# Side-chain replacements in a minibinder against a Pseudomonas PAAR protein

The target is a PAAR domain-containing protein from Pseudomonas.

Target sequence: MAYAVREGDPTSTGGFVISASGTQLIEERRLARMGDPVWCPACEKVGYIAQGNPTFIDEYVAVATHGHEVQCDCDRGTHTLIASQQSHAADMDAAIEIPPDMATEAKLRAEKMTQARKAG

Starting binder sequence: QSDKEKFSKGILAAIKTFPNTTFRMTFEVKGRTLILVMTPDEAREYVRRNLPEYADEFERELAKLQ

The two are predicted to dock like this:
């Protein structure tokens, strides 16, 4: 099932979603969307959510769902999101990917969001 | 909200997010994987051909985003 990922949710490398940009709360935590920053303890760096579910859109940005990939310095496909709730899901498993030629912009946005969270 | 309507809205969101590049989408439908790799222009044609009942609304919403 494509369960929605939220702020603070764990990842396969032992990281977590640092900050979530969604406009809705599910059980008091903000929906995570494509592009949101993720801590990767294996890389010791901030990565970003590289995929979103195009069948679950929040204000024109795809919501991240269980199993979507995180882009960091780990090997491709090894860093994935783990949804912590099972009450809200996309209608189907689906993904849209941030293209490689936008990776620099995505990383900068994720770093900006991380800094905003730390300042708050 | 039908699956086709959600599909159309997802494609619209993809164009908004990636207006100047090729984007890749995958969908798992009834045990099958559909992979779409398209530019924004190809995605507009895809909606017109495959989701004609949503094409007019799709183009209206796309125009508002530009």
């Amino acid at each position: 099932m494509a369960y929605a990922v939220r702020e603070g949710d764990p990842t396969s490398t032992g990281g977590f979603v640092i900050s979530a940009s969604g406009t809705q709360l599910i059980e008091e935590r903000r929906l995570a969307r494509m592009g949101d920053p993720v801590w990767c303890p294996a890389c010791e760096k901030v990565g970003y959510i590289a995929q979103g579910n195009p069948t679950f859109i929040d204000e024109y940005v795809a919501v991240a769902t269980h199993g979507h990939e995180v882009q960091c310095d780990c090997d491709r496909g090894t860093h994935t999101l783990i949804a912590s709730q099972q009450s809200h899901a996309a209608d189907m498993d689906a993904a849209i990917e941030i293209p490689p030629d936008m990776a620099t912009e995505a990383k900068l946005r994720a770093e900006k969001m991380t800094q905003a969270r730390k300042a708050g | 909200q039908s699956d086709k309507e959600k599909f159309s809205k997802g494609i619209l969101a993809a164009i908004k997010t990636f207006p100047n590049t090729t984007f890749r989408m995958t969908f798992e439908v009834k045990g099958r994987t559909l992979i779409l790799v398209m530019t924004p222009d190809e995605a507009r044609e895809y909606v017109r051909r495959n989701l004609p009942e949503y094409a007019d609304e799709f183009e209206r919403e796309l125009a508002k985003l530009q």

Every structure and every change in binding here is a computed prediction, not a measurement.

## Trial 1: Glutamate in place of Ala14, tyrosine in place of Phe23

The reference, our best design so far, is at first the starting binder. Its Ala14, in the first helix, grazes target Ile96, and its Phe23, in the first strand, packs against that same residue. With glutamate and tyrosine there, how does the binder compare?

Result: It is predicted to bind far worse, with no reliable pose on the target. Added polarity beside hydrophobic Ile96 may be the trouble, though either replacement could be responsible.

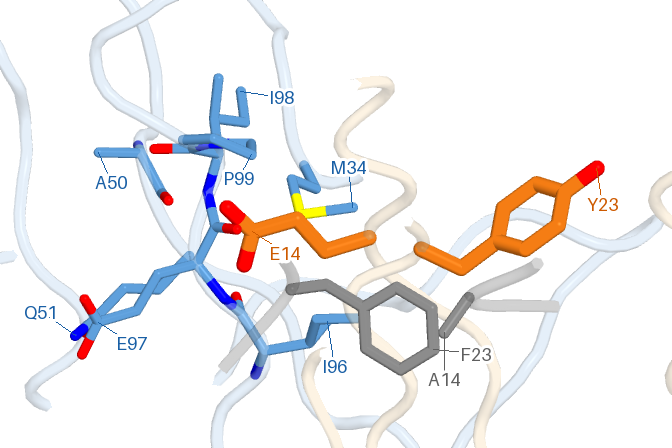
Glu14 and Tyr23 are overlaid on the reference pose near target Met34 and Ile96, with old side chains gray, new ones orange and target residues blue. These views use one predicted model apiece and draw its polar contacts as dashes; the description keeps to bonds found in a majority of the models.

## Trial 2: Tryptophan in place of Glu61

Glu61, in the binder's third helix, hydrogen-bonds to target Tyr60. Would tryptophan make the binder better?

Result: Probably not; it looks far worse, and its placement on the target becomes uncertain. The bulky ring may not fit, and it cannot accept a hydrogen bond as glutamate does.

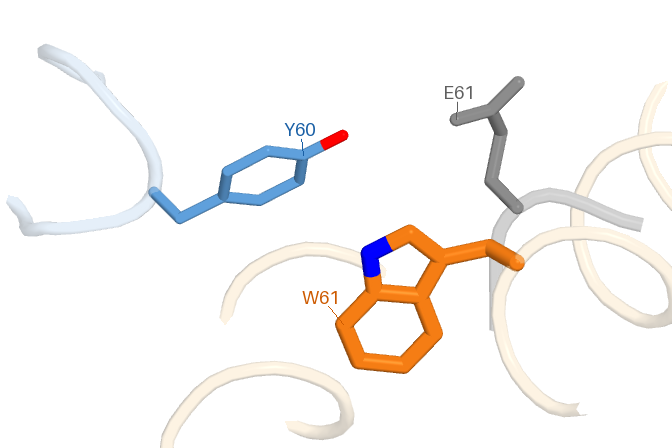
Tryptophan in place of Glu61 is overlaid on the reference pose beside target Tyr60.

## Trial 3: Tyrosine in place of Lys6

Lys6, in the binder's first helix, rests against target Asp91 and forms a salt bridge with it. Is tyrosine here predicted to be an improvement?

Result: No, a step backward. Tyrosine hydrogen-bonds to target Asp91 and also reaches Thr55 and Met92, but binder Phe23 loses contact with target Ile96. Accommodating the ring may disturb packing farther along the interface.

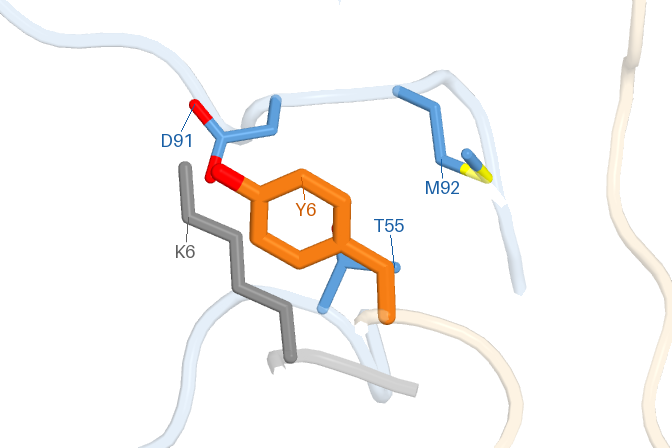
Tyrosine in place of Lys6 appears with target Thr55, Asp91 and Met92.

## Trial 4: Tyrosine in place of Arg24, arginine in place of Met25

In the binder's first strand, Arg24 holds target Glu97 through a backbone hydrogen bond and a salt bridge, while Met25 lies against target Pro54 and Ile96. How does binding compare after both replacements?

Result: It is predicted to be far weaker, and no dependable complex emerges. Arginine's charge at a hydrophobic contact is a plausible cause, although the tyrosine may contribute.

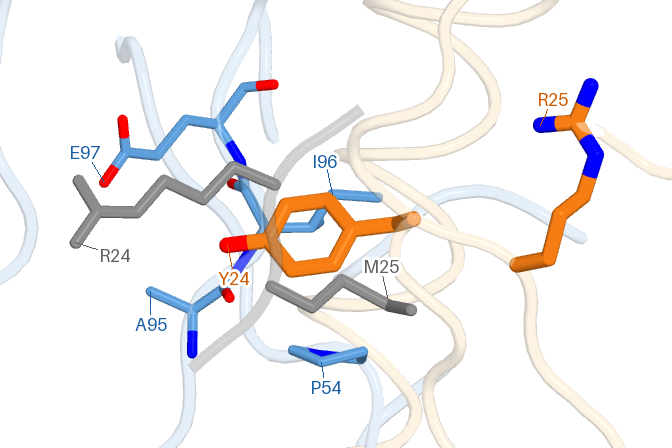
Tyr24 and Arg25 are overlaid on the reference pose near target Pro54, Ile96 and Glu97.

## Trial 5: Isoleucine in place of Lys6, lysine in place of Arg24

Binder Lys6 and Arg24 form salt bridges with target Asp91 and Glu97, respectively. Would isoleucine at 6 and lysine at 24 make the binder better?

Result: Probably, yes, and both carry forward into the new reference. Ile6 nestles against target Thr55, Asp91 and Met92, and Lys24 keeps the backbone bond to target Glu97. Both salt bridges are gone. Isoleucine touches the same residues as tyrosine does, so its compact shape may fit better, but we cannot separate its effect from that of Lys24.

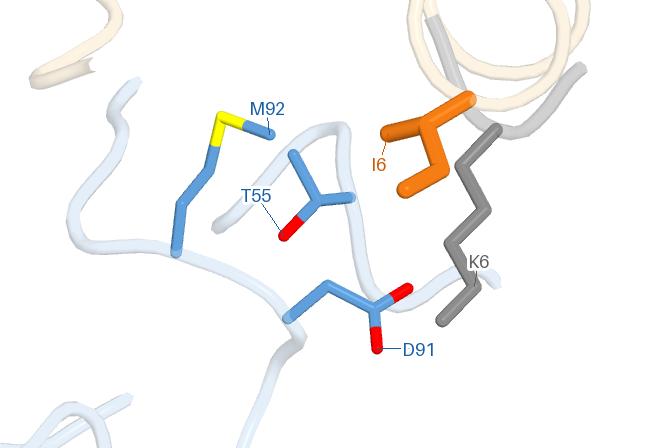
Isoleucine in place of Lys6 appears with target Thr55, Asp91 and Met92.

## Trial 6: Histidine in place of Gly10, phenylalanine in place of Lys24

Gly10, in the binder's first helix, only brushes target Pro54, and binder Lys24 pairs with the backbone of target Glu97. Is this variant predicted to improve on the reference?

Result: No, it is a large step backward, with no convincing pose. Position 10 may lack room for a ring, though the phenylalanine could also be at fault.

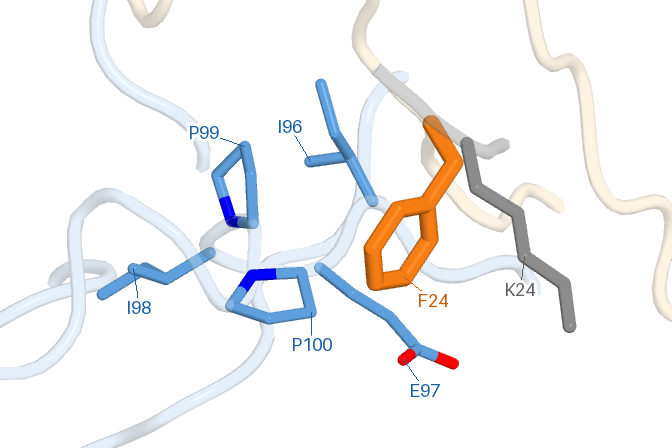
Phenylalanine in place of Lys24 is overlaid on the reference pose near target Glu97 and Pro99.

## Trial 7: Lysine in place of Phe18, arginine in place of Lys24

From a binder loop, Phe18 reaches target Met34, Ile96, Glu97, Ile98, Pro99 and Met102, while binder Lys24 bonds to the backbone of that Glu97. With lysine at 18 and arginine back at 24, how does the binder compare?

Result: It is predicted to bind far worse and cannot be placed reliably. The starting binder tolerates Arg24, so suspicion falls on swapping an aromatic ring for a charge in a mostly hydrophobic patch.

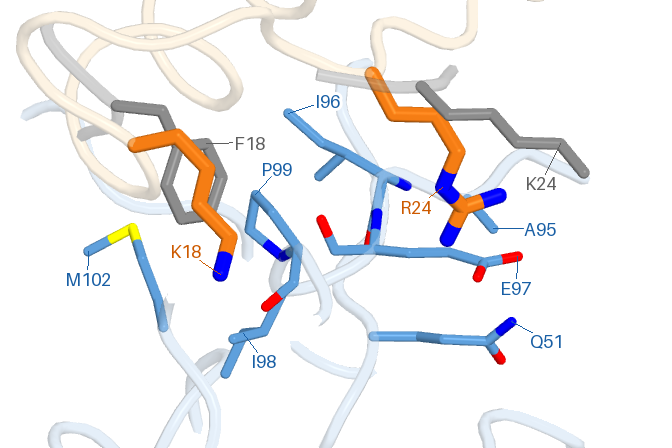
Lys18 and Arg24 are overlaid on the reference pose near target Ile96, Glu97 and Met102.

## Trial 8: Lysine in place of Ile6, glycine in place of Glu28

Binder Ile6 touches target Thr55, Asp91 and Met92. Glu28, in the binder's strand, leans on target Asp93 and bonds to its backbone. Would these replacements help?

Result: Probably not; the variant looks worse. Lys6 hydrogen-bonds to the backbone of target Asp91 but misses Thr55, and Gly28 keeps only its backbone bond. Binder Phe27, Val29 and Leu65 also lose contacts, suggesting a looser fit from either or both replacements.

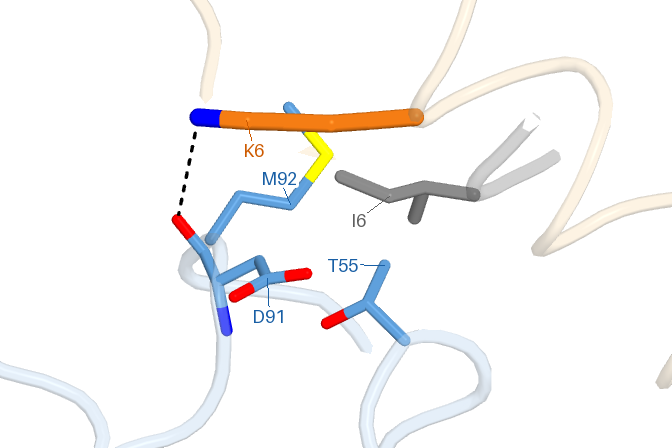
Lysine in place of Ile6 appears with target Thr55, Asp91 and Met92.

## Trial 9: Arginine in place of Thr26

Thr26, in the binder's strand, makes a backbone hydrogen bond with target Ala95. Is arginine here predicted to be an improvement?

Result: Yes, and Arg26 joins the reference. It keeps the backbone bond, lies along target Ala95 and forms a salt bridge with target Asp93. Binder Ala13 gains contact with target Pro54, while binder Phe7, Lys16 and Met25 lose some packing. The longer side chain's reach seems to outweigh those losses.

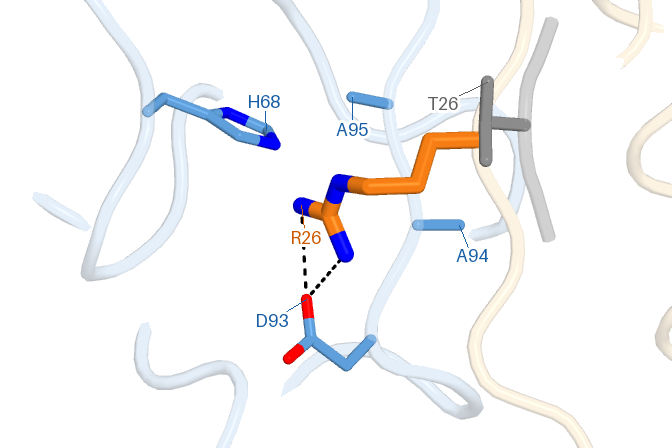
Arginine in place of Thr26 appears with target His68, Asp93 and Ala95.

## Trial 10: Proline in place of Thr21, glycine in place of Glu28

Thr21, in a binder loop, rests on target Pro99, and binder Glu28 meets target Asp93 through packing and a backbone bond. How does binding compare with proline and glycine there?

Result: It is predicted to be far weaker, with no settled pose. Proline may distort the loop and glycine may loosen the strand, but neither is tested alone.

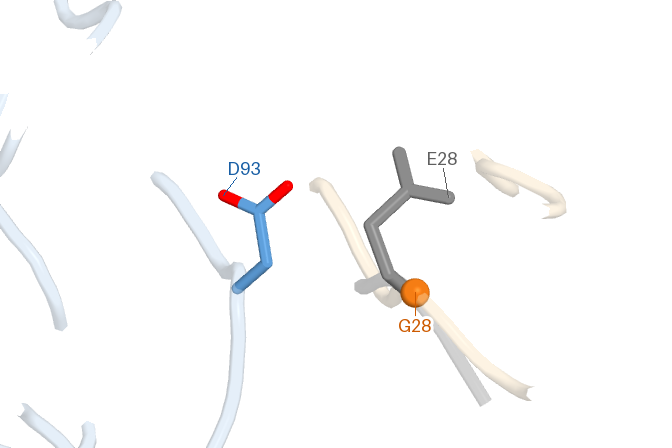
Glycine in place of Glu28 appears with target Asp93.

## Trial 11: Glycine in place of Arg26

Binder Arg26 engages target Asp93 and Ala95, the latter partly through a backbone bond. Would glycine make the binder better?

Result: Probably not; it looks far worse and yields no trustworthy complex. Glycine removes the side-chain contacts, and its flexibility probably undermines the strand that presents the backbone for pairing.

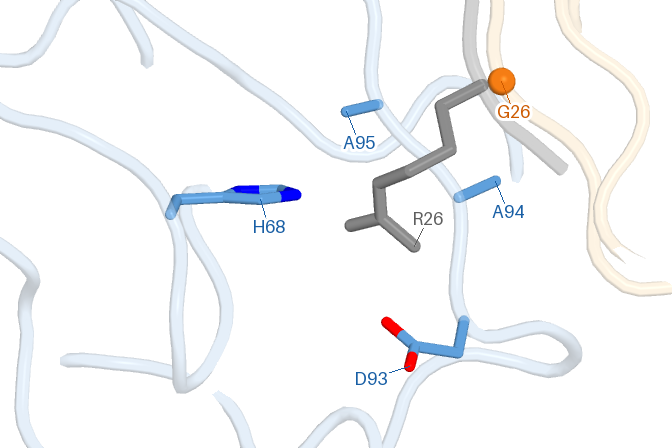
Glycine in place of Arg26 appears with target Asp93 and Ala95.

## Trial 12: Tyrosine in place of Thr17, leucine in place of Arg26

Thr17, ending the binder's first helix, touches target Ile96, and binder Arg26 spans target Asp93 and Ala95. Are tyrosine and leucine predicted to improve matters?

Result: No, they are a large step backward, leaving the pose uncertain. A rigid ring may crowd position 17, or branched leucine may fit poorly at 26.

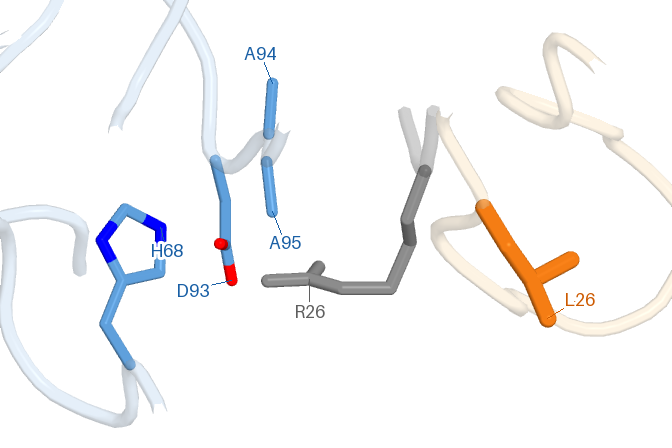
Leucine in place of Arg26 is overlaid on the reference pose near target Asp93 and Ala95.

## Trial 13: Asparagine in place of Phe7

Phe7, in the binder's first helix, makes only glancing contact with target Met92. With asparagine there, how does the binder compare?

Result: It is predicted to bind far worse. Asn7 has no lasting contact with the target, and packing shifts modestly elsewhere. These changes hardly explain so large a drop; perhaps a hydrophobic residue here supports the binder's own fold.

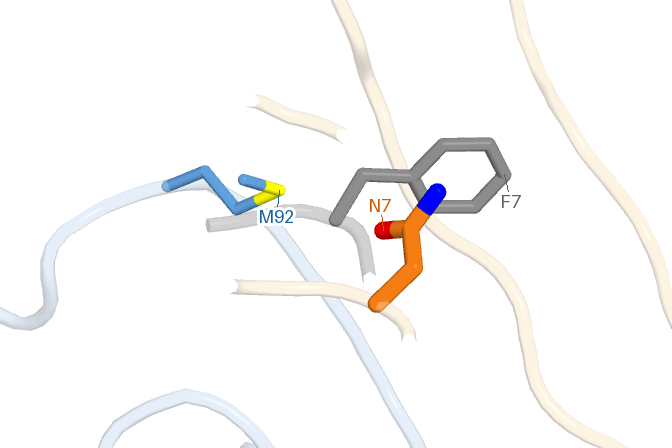
Asparagine in place of Phe7 appears with target Met92.

## Trial 14: Isoleucine in place of Ala14, glutamine in place of Thr17

Binder Ala14 skims target Ile96, and binder Thr17, a helical turn away, packs against it. Would these larger side chains make the binder better?

Result: Probably not; it looks far worse, with no credible placement. Position 14 may need to stay small, or glutamine's amide may be ill suited to this hydrophobic surface.

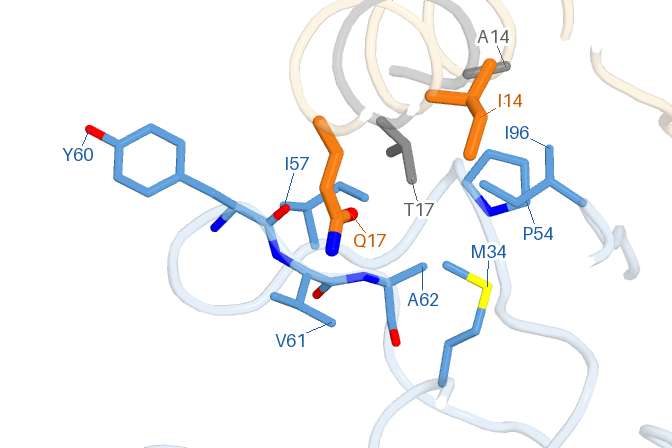
Ile14 and Gln17 are overlaid on the reference pose near target Pro54, Val61 and Ile96.

## Trial 15: Glutamate in place of Arg26

Binder Arg26 lies along target Ala95 and pairs its positive charge with target Asp93. Is negatively charged glutamate predicted to be an improvement?

Result: No, a step backward. Glu26 retains only the backbone bond, and packing rearranges elsewhere, with binder Phe27 leaving target Met92. Repulsion from target Asp93 is a likely contributor.

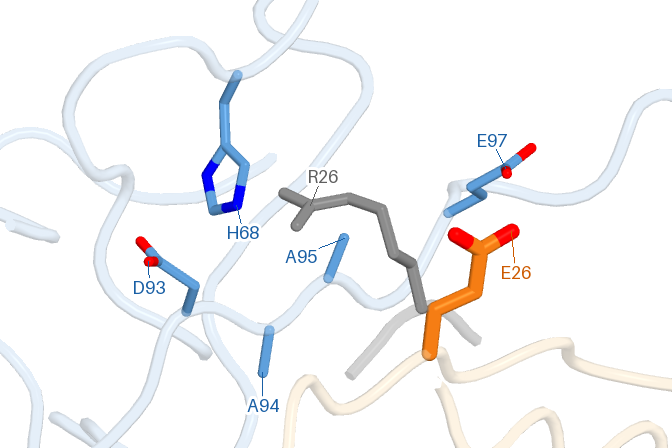
Glutamate in place of Arg26 appears with target Asp93, Ala95 and Glu97.

## Trial 16: Methionine in place of Arg26

Consider binder Arg26 again, with its contacts to target Asp93 and Ala95. With long, uncharged methionine there, how does the binder compare?

Result: It is predicted to bind comparably, and the reference keeps arginine. Met26 holds only the backbone bond, so the salt bridge appears dispensable. Contacts alone do not explain the tie; a long, unbranched side chain without negative charge may be what matters.

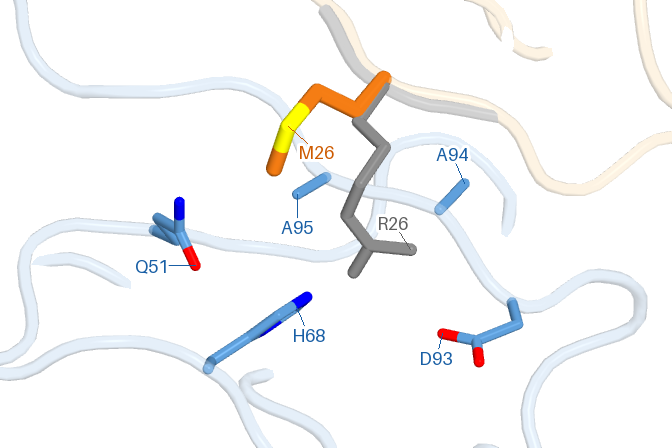
Methionine in place of Arg26 appears with target His68, Asp93 and Ala95.

## Trial 17: Isoleucine in place of Phe18, proline in place of Phe27

Binder Phe18 occupies the patch around target Met34, Ile96 and Pro99, while Phe27, in the binder's strand, covers target Pro54, Met92 and Ala94. Would replacing both rings help?

Result: Probably not; the variant looks far worse and has no well-defined pose. Proline probably disrupts the strand, and isoleucine may fill the patch less fully.

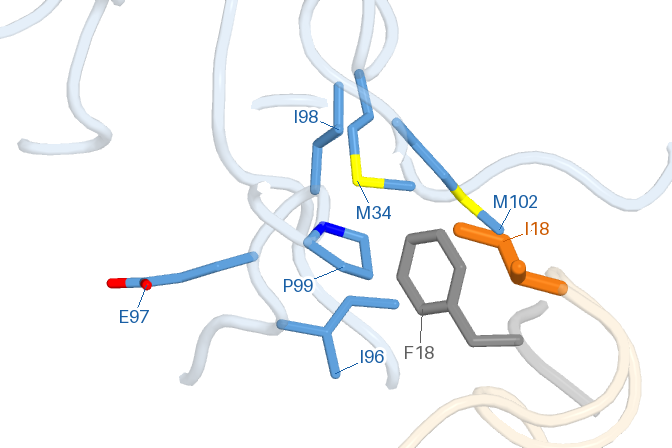
Isoleucine in place of Phe18 is overlaid on the reference pose near target Met34, Ile96 and Pro99.

## Trial 18: Tyrosine in place of Asp3

Asp3, early in the binder's first helix, sits against target Met92. Is tyrosine predicted to improve on it?

Result: No, it is a large step backward. Tyr3 scarcely reaches target Met92, which binder Phe7 now contacts. Binder Ala13 and Arg26 lose their packing against target Pro54 and Ala95, respectively. The ring may shift the helix, or the helix may miss aspartate, which often stabilizes a first turn.

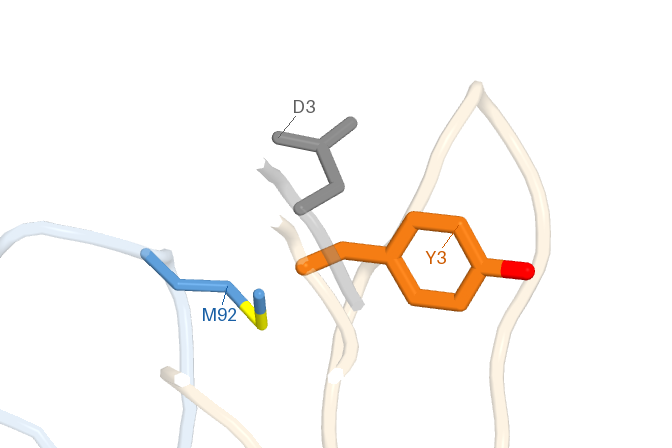
Tyrosine in place of Asp3 appears with target Met92.

## Trial 19: Methionine in place of both Phe7 and Thr17

Binder Phe7 just brushes target Met92, and binder Thr17 rests on target Ile96. With methionine at both positions, how does the binder compare?

Result: It is predicted to bind better and becomes the reference. Met7 packs against target Met92, and Met17 reaches target Val61 and Ala62 as well as Ile96, although binder Ala13 and Phe18 give up some contacts. Flexible hydrophobic chains may follow these surfaces more closely, but neither replacement can take the credit alone.

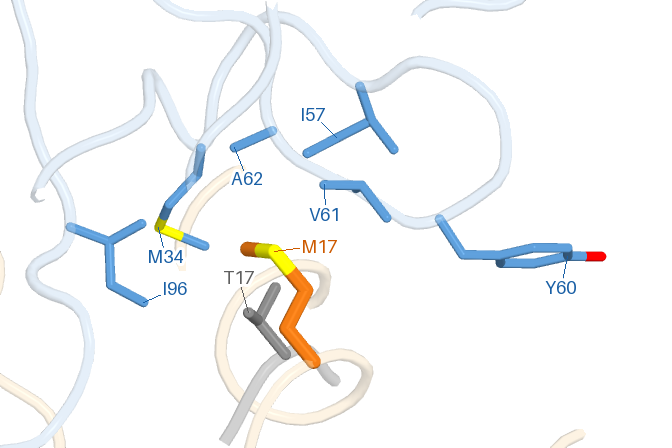
Methionine in place of Thr17 appears with target Val61, Ala62 and Ile96.

## The design with Ile6, Met7, Met17, Lys24 and Arg26

The best design combines the replacements of trials 5, 9 and 19. It is predicted to bind far better than the starting binder, with a confidently modelled interface.

Final binder sequence: QSDKEIMSKGILAAIKMFPNTTFKMRFEVKGRTLILVMTPDEAREYVRRNLPEYADEFERELAKLQ

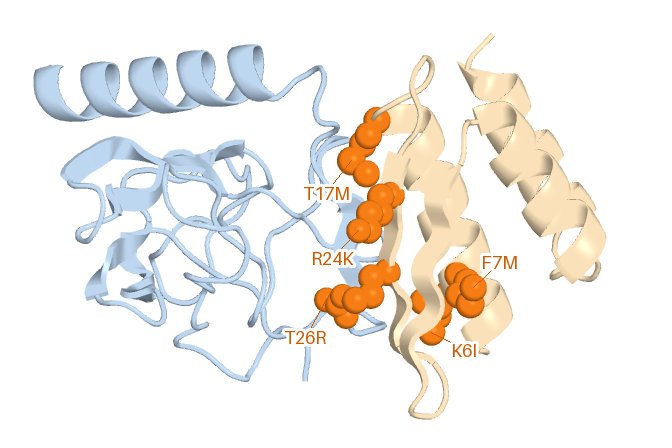
The whole final complex shows the target in pale blue and the binder in pale orange, with side chains that differ from the start as orange spheres.

## What does this target want from a binder?

The predictions favor a binder strand whose positions 24, 26 and 28 pair, backbone to backbone, with target Glu97, Ala95 and Asp93. Position 26 does best with long, unbranched arginine or methionine, and less well with threonine or glutamate.

Around that strand they favor hydrophobic packing. Binder Met17, Phe18, Phe23 and Met25 gather around target Ile96, while binder Ile6, Met7, Phe27 and Val29 surround target Met92. Individual salt bridges appear less important.

They argue against glycine at binder position 26, asparagine at 7, and large aromatic rings at 3, 6 or 61. Less certainly, because these replacements come in pairs, they favor keeping positions 10 and 14 small, keeping charge away from 18 and 25, and keeping proline and glycine out of the rest of the pairing strand.